User: The surface to be covered is a patch made mostly of loops, on the LytR/CpsA/Psr regulator C-terminal domain-containing protein from Kytococcus. The binder is a helical minibinder.

Target: MHHARLAATTTAVLLAATTLSACGSLGHEAKYPQDPVPGHCDDWGELHSPDRATVQVSVLNNGAGAGAAATAAREFEARGFTVLTTGNESDDAPRDATVVRYGPMGLTAARTVAQQIEGARMLRDERRNPSVDVVLGNSFEQLARQPAATPDQVRMNVFNTTSAVGRAGETAQAMRDRGFTVDKVGNDPEKKWYPDDTAIIRHGAASEPMARTVAAQVPGARLSDDGRTDRTVDLVLGAKFETVNEDYTEPEAVPEAKEGGRIGCE

Starting binder: MKKKIFEVFARIVELAPKLSEDDQEEVEDQFLILIAHFEYILKIDDEEEFKKEYEELLKNAEDLEKYAKEKIKKKEEES

Predicted starting complex, target first:
Amino acid sequence: MHHARLAATTTAVLLAATTLSACGSLGHEAKYPQDPVPGHCDDWGELHSPDRATVQVSVLNNGAGAGAAATAAREFEARGFTVLTTGNESDDAPRDATVVRYGPMGLTAARTVAQQIEGARMLRDERRNPSVDVVLGNSFEQLARQPAATPDQVRMNVFNTTSAVGRAGETAQAMRDRGFTVDKVGNDPEKKWYPDDTAIIRHGAASEPMARTVAAQVPGARLSDDGRTDRTVDLVLGAKFETVNEDYTEPEAVPEAKEGGRIGCE
Amino acid sequence: MKKKIFEVFARIVELAPKLSEDDQEEVEDQFLILIAHFEYILKIDDEEEFKKEYEELLKNAEDLEKYAKEKIKKKEEES
Repeated sequence: MHHARLAATTTAVLLAATTLSACGSLGHEAKYPQDPVPGHCDDWGELHSPDRATVQVSVLNNGAGAGAAATAAREFEARGFTVLTTGNESDDAPRDATVVRYGPMGLTAARTVAQQIEGARMLRDERRNPSVDVVLGNSFEQLARQPAATPDQVRMNVFNTTSAVGRAGETAQAMRDRGFTVDKVGNDPEKKWYPDDTAIIRHGAASEPMARTVAAQVPGARLSDDGRTDRTVDLVLGAKFETVNEDYTEPEAVPEAKEGGRIGCE
Repeated sequence: MKKKIFEVFARIVELAPKLSEDDQEEVEDQFLILIAHFEYILKIDDEEEFKKEYEELLKNAEDLEKYAKEKIKKKEEES
């Protein structure tokens, strides 16, 4: 019956870990491929954001703590970016701020990447490809928190752990009425008893924004990262659960990260 | 007090094999949660708290028995 191909997606991403070992001293005097644009330090207008999967990012540690590049790279992947390499920066002098380096073809990719980091500064170089380097500075600790998802972006399950039959079904309907997509409804497959919880919201890094929107509907819910790699969320009803909020409740607002400006623009 | 809950448990166990495969799995999973709840309340020292929890457990067990009976009736009507 299963002549189904074991399709391993063998997408081999070529790791181009090229660091310019000597360009630091020359880069300050290097001309860009084009003359500086008058007013290039102004807002460059409204540029649409590319599909994150097409944005190729290398993450380089330049004064952040040990392992920071690997940790940030995993978070970029969870947010839908394509990570090419991780490593250490050797060409730029250390900075406090994180620097996003890009060439002429990478502006929209670089802006999208910079939005993930509060105060990231942008530095144009002469590369001839659209890839982006994220050079983690001394003060880097983590990527900026993403805004919570809207209900139409949320796929979830509702699971009961209480001895009351039918509670997950009632809750699932209330969530569907608010625009959430509820797939599985029933008893929690983990089969744990939660006597002190109202609800537990199980999620992974990729579904954390969705989990916050779900949690806003249930006062007292706690978020639990269970290491899943997909974008789903489980709403797990605990022993103290009574009902979801009467009406849709907006999750706490998270402001977008601000750019720290462009290096060479003052 | 123990006799009543065990009588309800016994009736649920007798009903489960009469269900469809999917309904039997659902009822049996819920029954395990009832057992876990029962084990939890057996550790309660306070007599008033124990009585409150036991009454809730017994109601939930009786509701599961009723649920199972309703599913059996619907299955027989479809055959």

How should I read the comparisons?

Reply: Every structure and outcome here is a computed prediction, judged at the interface rather than measured. Each trial makes swaps in the template, the best design so far, and is compared with it. The binder has 79 residues, so any higher number belongs to the target.

User: What does D29Q+Y67V do?

Reply: It performs about the same in silico. The swaps remove a charge from helix 2 and a ring from helix 3, but neither this variant nor the start docks convincingly, so there are no reliable contacts to compare. The start remains the template.

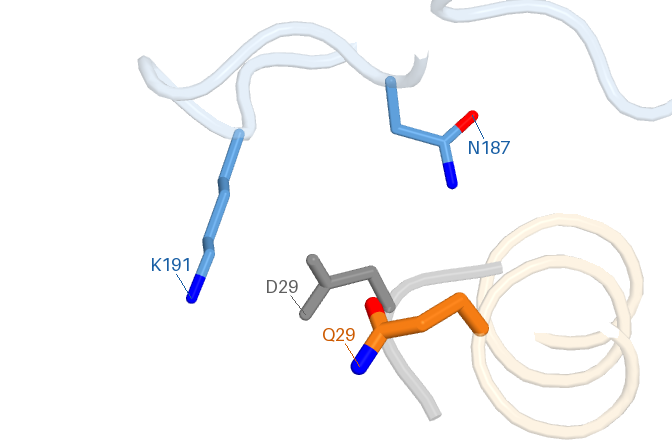
D29Q near target N187 and K191, with the old side chain gray, the new one orange and target residues blue. The close-ups each come from a single predicted structure, whose polar contacts are dashed; some don't hold up in repeat predictions, and the text doesn't count them.

User: How about L34Y, on helix 2?

Reply: It underperforms in silico and is dropped. Tyrosine is larger and more polar than leucine, but with the binder's placement still uncertain, no contact explains the decline.

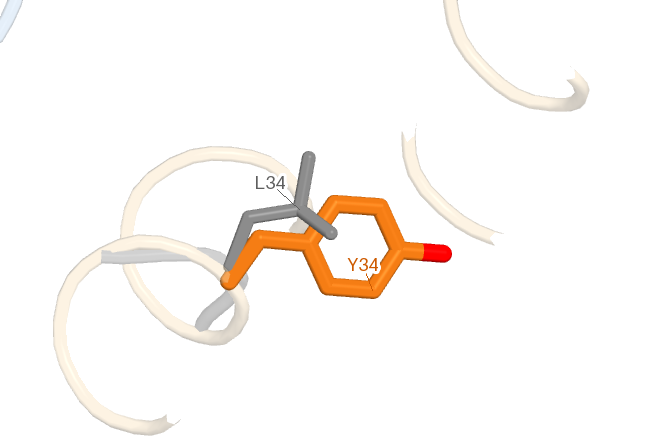
L34Y, with no target residue close enough to draw.

User: And D29Q+Q30L?

Reply: By the model, that pair is less likely to bind. Leucine removes the hydrogen-bonding amide at 30, though without a trustworthy pose, blaming that loss is a guess.

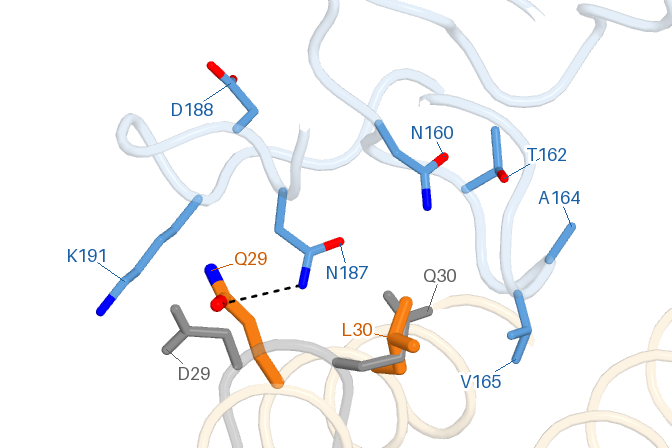
D29Q+Q30L beside target N160, T162, V165, N187 and K191.

User: What happens with E26N+N60L?

Reply: This also underperforms in silico. Helix 2 loses an acid and helix 3 trades an amide for a hydrophobic group. No clear docking emerges to suggest why it suffers, and the template stays.

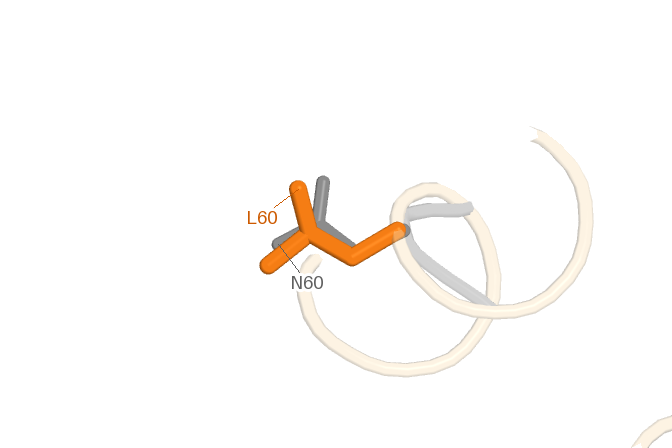
N60L, with no target residue within drawing distance.

User: What about I33F?

Reply: It outperforms the start by a wide margin in silico. The binder now has a well-defined pose, with F33 on helix 2 resting against the target's T161, N187 and K191. A broad, flat ring plausibly spans these side chains, including lysine's hydrocarbon stem, better than branched isoleucine can. This single swap is carried forward.

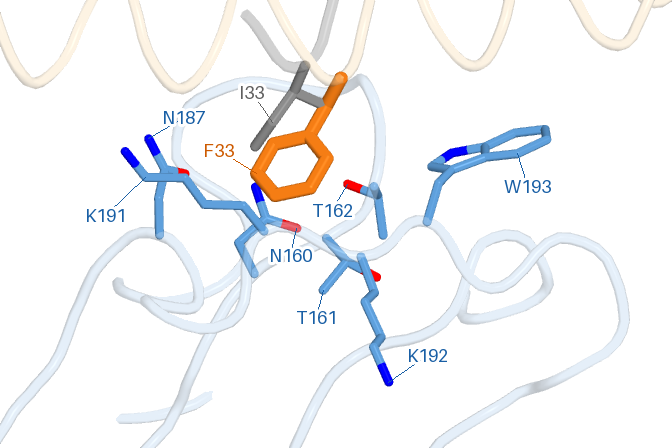
I33F among target T161, N187, K191 and W193.

User: How does E26D+L64T compare with that?

Reply: It is more likely to bind, by the model, and becomes the template. The binder's D26 keeps the backbone hydrogen bond that glutamate makes with target N187 and adds a further bond to that residue. On helix 3, L64 lies against target V165, whereas the smaller T64 only grazes it and S163. The shorter acid may be better placed for N187, but neither swap is tested alone.

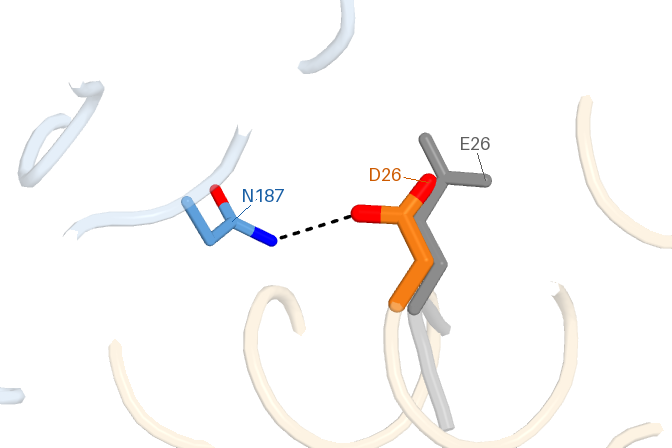
E26D next to target N187.

User: What comes of L32K+A36N+Y40D?

Reply: It underperforms badly in silico. In the template, the binder's L32 brushes K191, A36 sits against W193 and Y40 leans on P195. With all three made polar or charged, the model no longer settles on a pose. Any of these helix 2 swaps could be responsible, and the set is discarded.

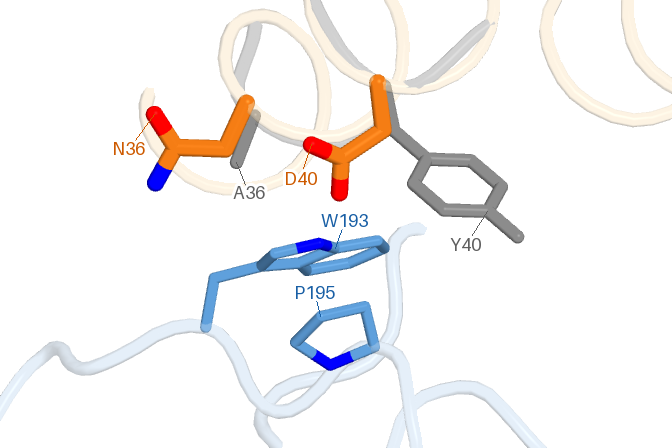
A36N+Y40D beside target W193 and P195.

User: And A36N alone?

Reply: The model makes it far less likely to bind. The binder adopts a different pose, where N36 hydrogen-bonds to target R124 in place of alanine's contact with W193. In this template, the larger, polar amide seems to fit poorly beside the tryptophan.

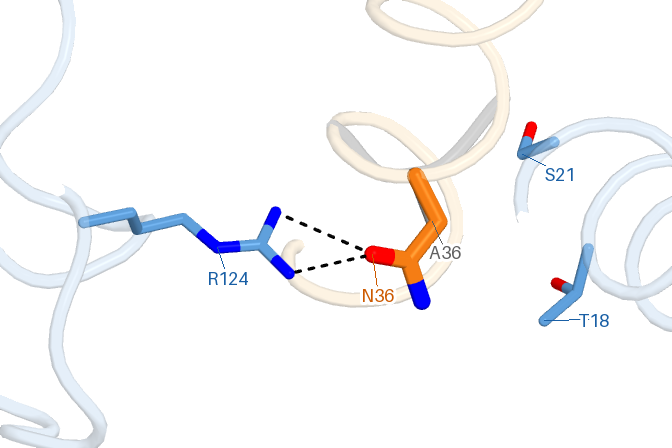
A36N with target T18, S21 and R124.

User: What about L32K alone?

Reply: It underperforms in silico, though less severely. Where leucine only skims target K191, lysine brings a positive charge close to another, and the binder's D26 also loses its added hydrogen bond to N187. Repulsion is the likely cause. Neither single swap is kept.

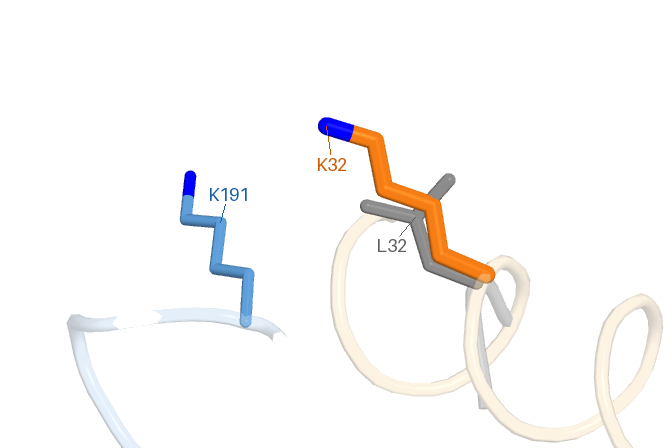
L32K near target K191.

User: How does D29T+A36N+Y40D fare?

Reply: It outperforms the template in silico and replaces it. T29 gives up aspartate's salt bridge with K191 and lies against both that lysine and N187, while the binder's E25 takes over the bridge. N36 stays against W193. D40 trades tyrosine's contact with P195 for packing and a hydrogen bond with W193, which F33 now reaches too.

So asparagine at 36, costly alone, is accommodated in this company. The neighboring swaps may let helix 2 settle around the tryptophan, but the gain belongs to the set.

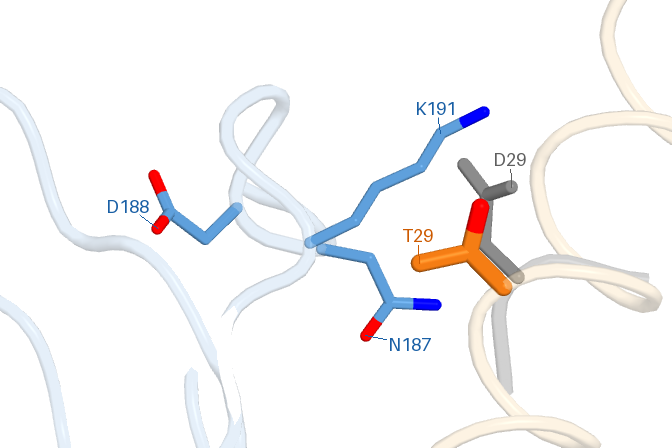
D29T beside target N187, D188 and K191.

User: What does F33K+N36M+D40Y do?

Reply: It falls far short of the template in silico. K33 hydrogen-bonds to N187 and the backbone of N160 and T162, and lies along T161 to S163, but lacks the ring's packing on K191 and W193. M36 still meets W193, and Y40 touches W193 and P195 without aspartate's hydrogen bond.

Elsewhere, the binder's D63 gains contact with V165, but E25 loses its salt bridge and D26 its bonds to N187. The new polar contacts apparently cannot repay these losses, though no swap is isolated.

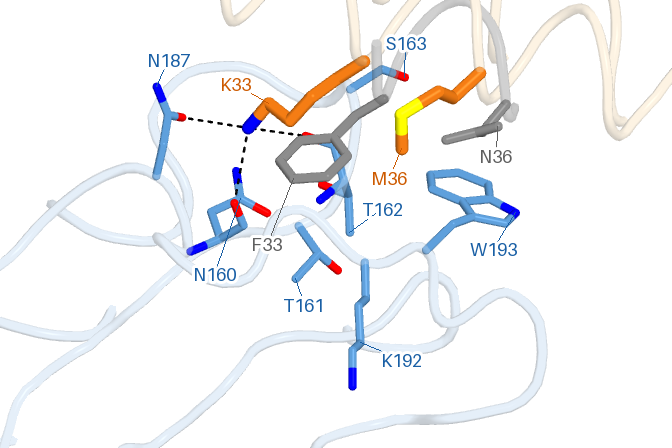
F33K+N36M with target N160, T161, T162, S163, N187 and W193.

User: And F33I+D40E?

Reply: By the model, it is much less likely to bind, and its placement becomes unreliable. Isoleucine removes the ring spanning T161, N187, K191 and W193, while glutamate lengthens the acid that bonds to W193. The result echoes the start, which also has I33, although D40E may contribute.

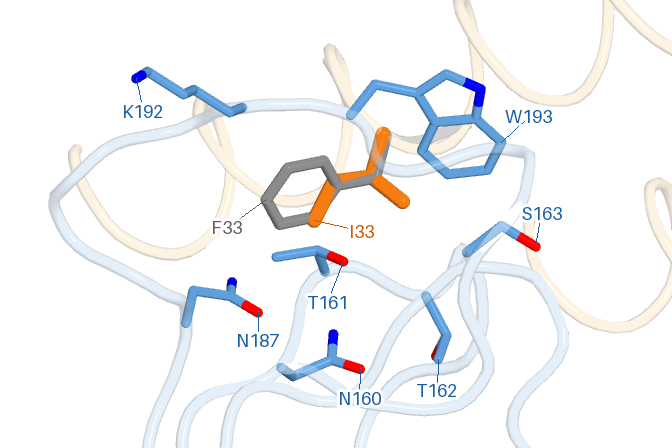
F33I among target T161, T162, N187 and W193.

User: What about H37F?

Reply: It comes out about level in silico, so histidine stays. Both rings, on helix 2, fit against the target's S163 and W193, but phenylalanine cannot hydrogen-bond to the serine. On helix 3, T64 gains packing on V165 as Y67 loses it. Filling this space may matter more than the hydrogen bond.

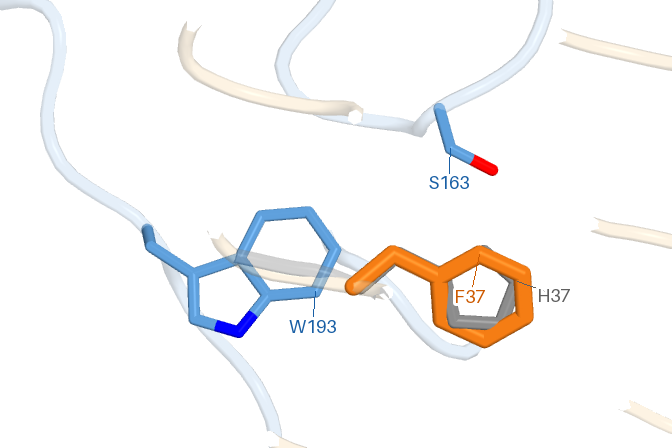
H37F beside target S163 and W193.

User: How does F33A+N36E+L57S do?

Reply: It underperforms heavily in silico, with no dependable pose. Alanine strips away the central ring, glutamate puts a charge where N36 meets W193, and serine replaces a helix 3 leucine that only grazes S163. Losing F33 is the natural suspect, but the other swaps cannot be cleared.

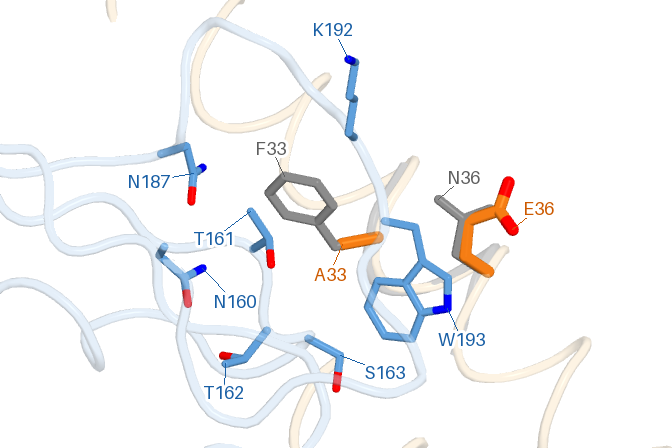
F33A+N36E near target T161, N187 and W193.

User: What happens with E25K+N60L?

Reply: That variant is far less likely to bind, by the model, and no convincing docking remains. E25K turns the salt-bridge partner of K191 into a like charge. N60L removes an amide that hydrogen-bonds to S163 and nestles against S163 and A164. Either could do the damage.

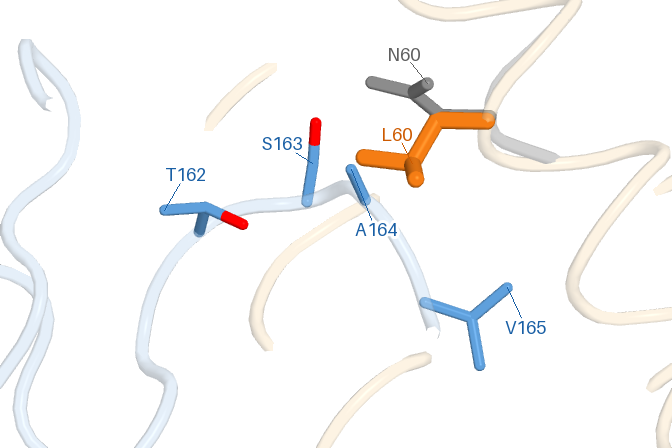
N60L beside target T162, S163, A164 and V165.

User: And Q30T?

Reply: In silico it roughly matches the template, which stays. The binder's Q30 hydrogen-bonds to N160, N187 and the backbone of T162 and S163, and touches V165. The shorter threonine keeps only the bond to N187, but F33 gains packing on T162 and S163, which may compensate.

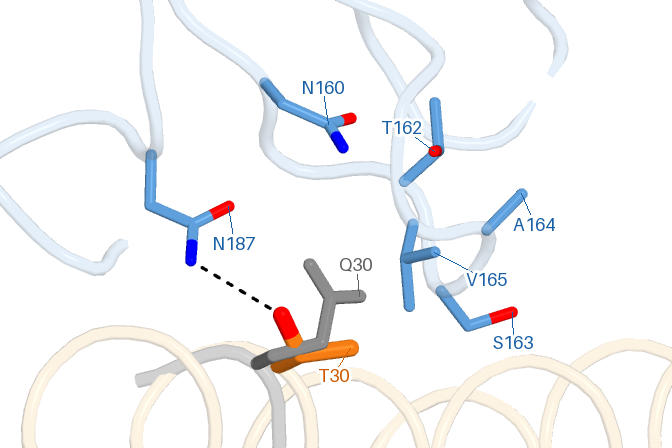
Q30T with target N160, T162, S163, V165 and N187.

User: What about Q30E+D40N?

Reply: It underperforms sharply in silico. E30 keeps contact with V165 and a bond to N187, but loses the bonds to N160 and the loop backbone. N40 only brushes W193 and P195. The pose shifts, D26 loses its added bond to N187, and F33 leaves W193.

Since threonine sheds the same bonds at little cost, their loss alone is an unlikely explanation. The new charge at 30 or the weaker contact at 40 may matter more.

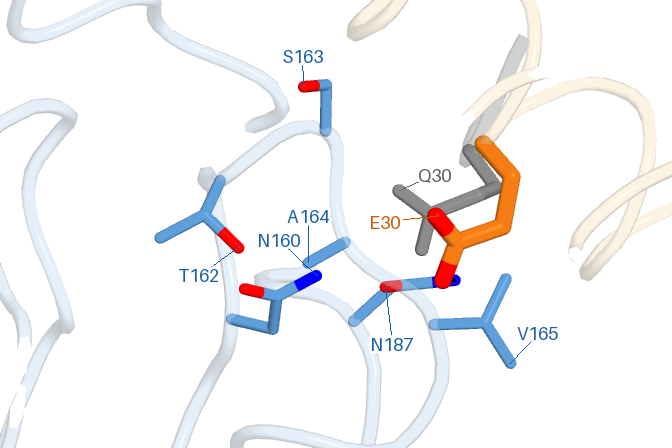
Q30E with target N160, T162, S163, V165 and N187.

User: Which design is best overall?

Reply: The one carrying E26D+D29T+I33F+A36N+Y40D+L64T. It far outperforms the start in silico and has a confidently predicted interface, though real binding is unknown.

Final binder: MKKKIFEVFARIVELAPKLSEDDQEDVETQFLFLINHFEDILKIDDEEEFKKEYEELLKNAEDTEKYAKEKIKKKEEES

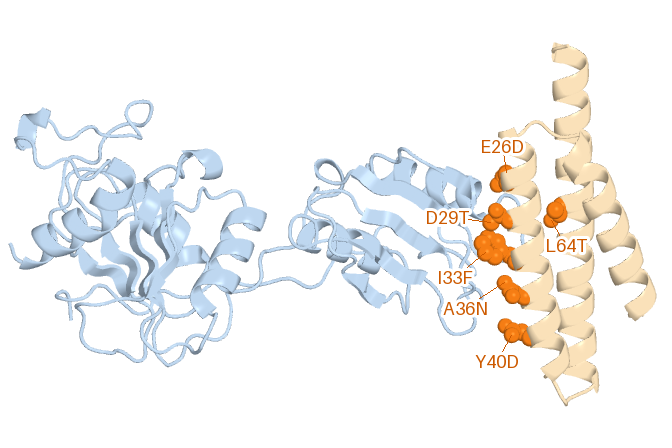
The final complex, with the target pale blue, the binder pale orange and side chains that differ from the start as orange spheres.

User: So what does this target want from a binder?

Reply: The predictions favor one helix laid across the target's T161 to S163 loop, N187, K191 and W193, centered on phenylalanine at binder position 33. Around it, they favor an acid at 25 for K191, aspartate at 26 for N187, and a neutral hydrogen-bonding side chain at 30, either glutamine or threonine. Position 37 accepts a histidine or phenylalanine ring against S163 and W193. T29, N36 and D40 are favored as a set, with the latter two against W193. Helix 3 lends support through N60 at S163 and A164, and Y67 at V165.

The predictions argue against a positive charge near K191, and against N36 without its companion swaps. Combinations that remove the ring at 33, put leucine at 60, or pair glutamate at 30 with asparagine at 40 also fare poorly, although the blame within each is uncertain.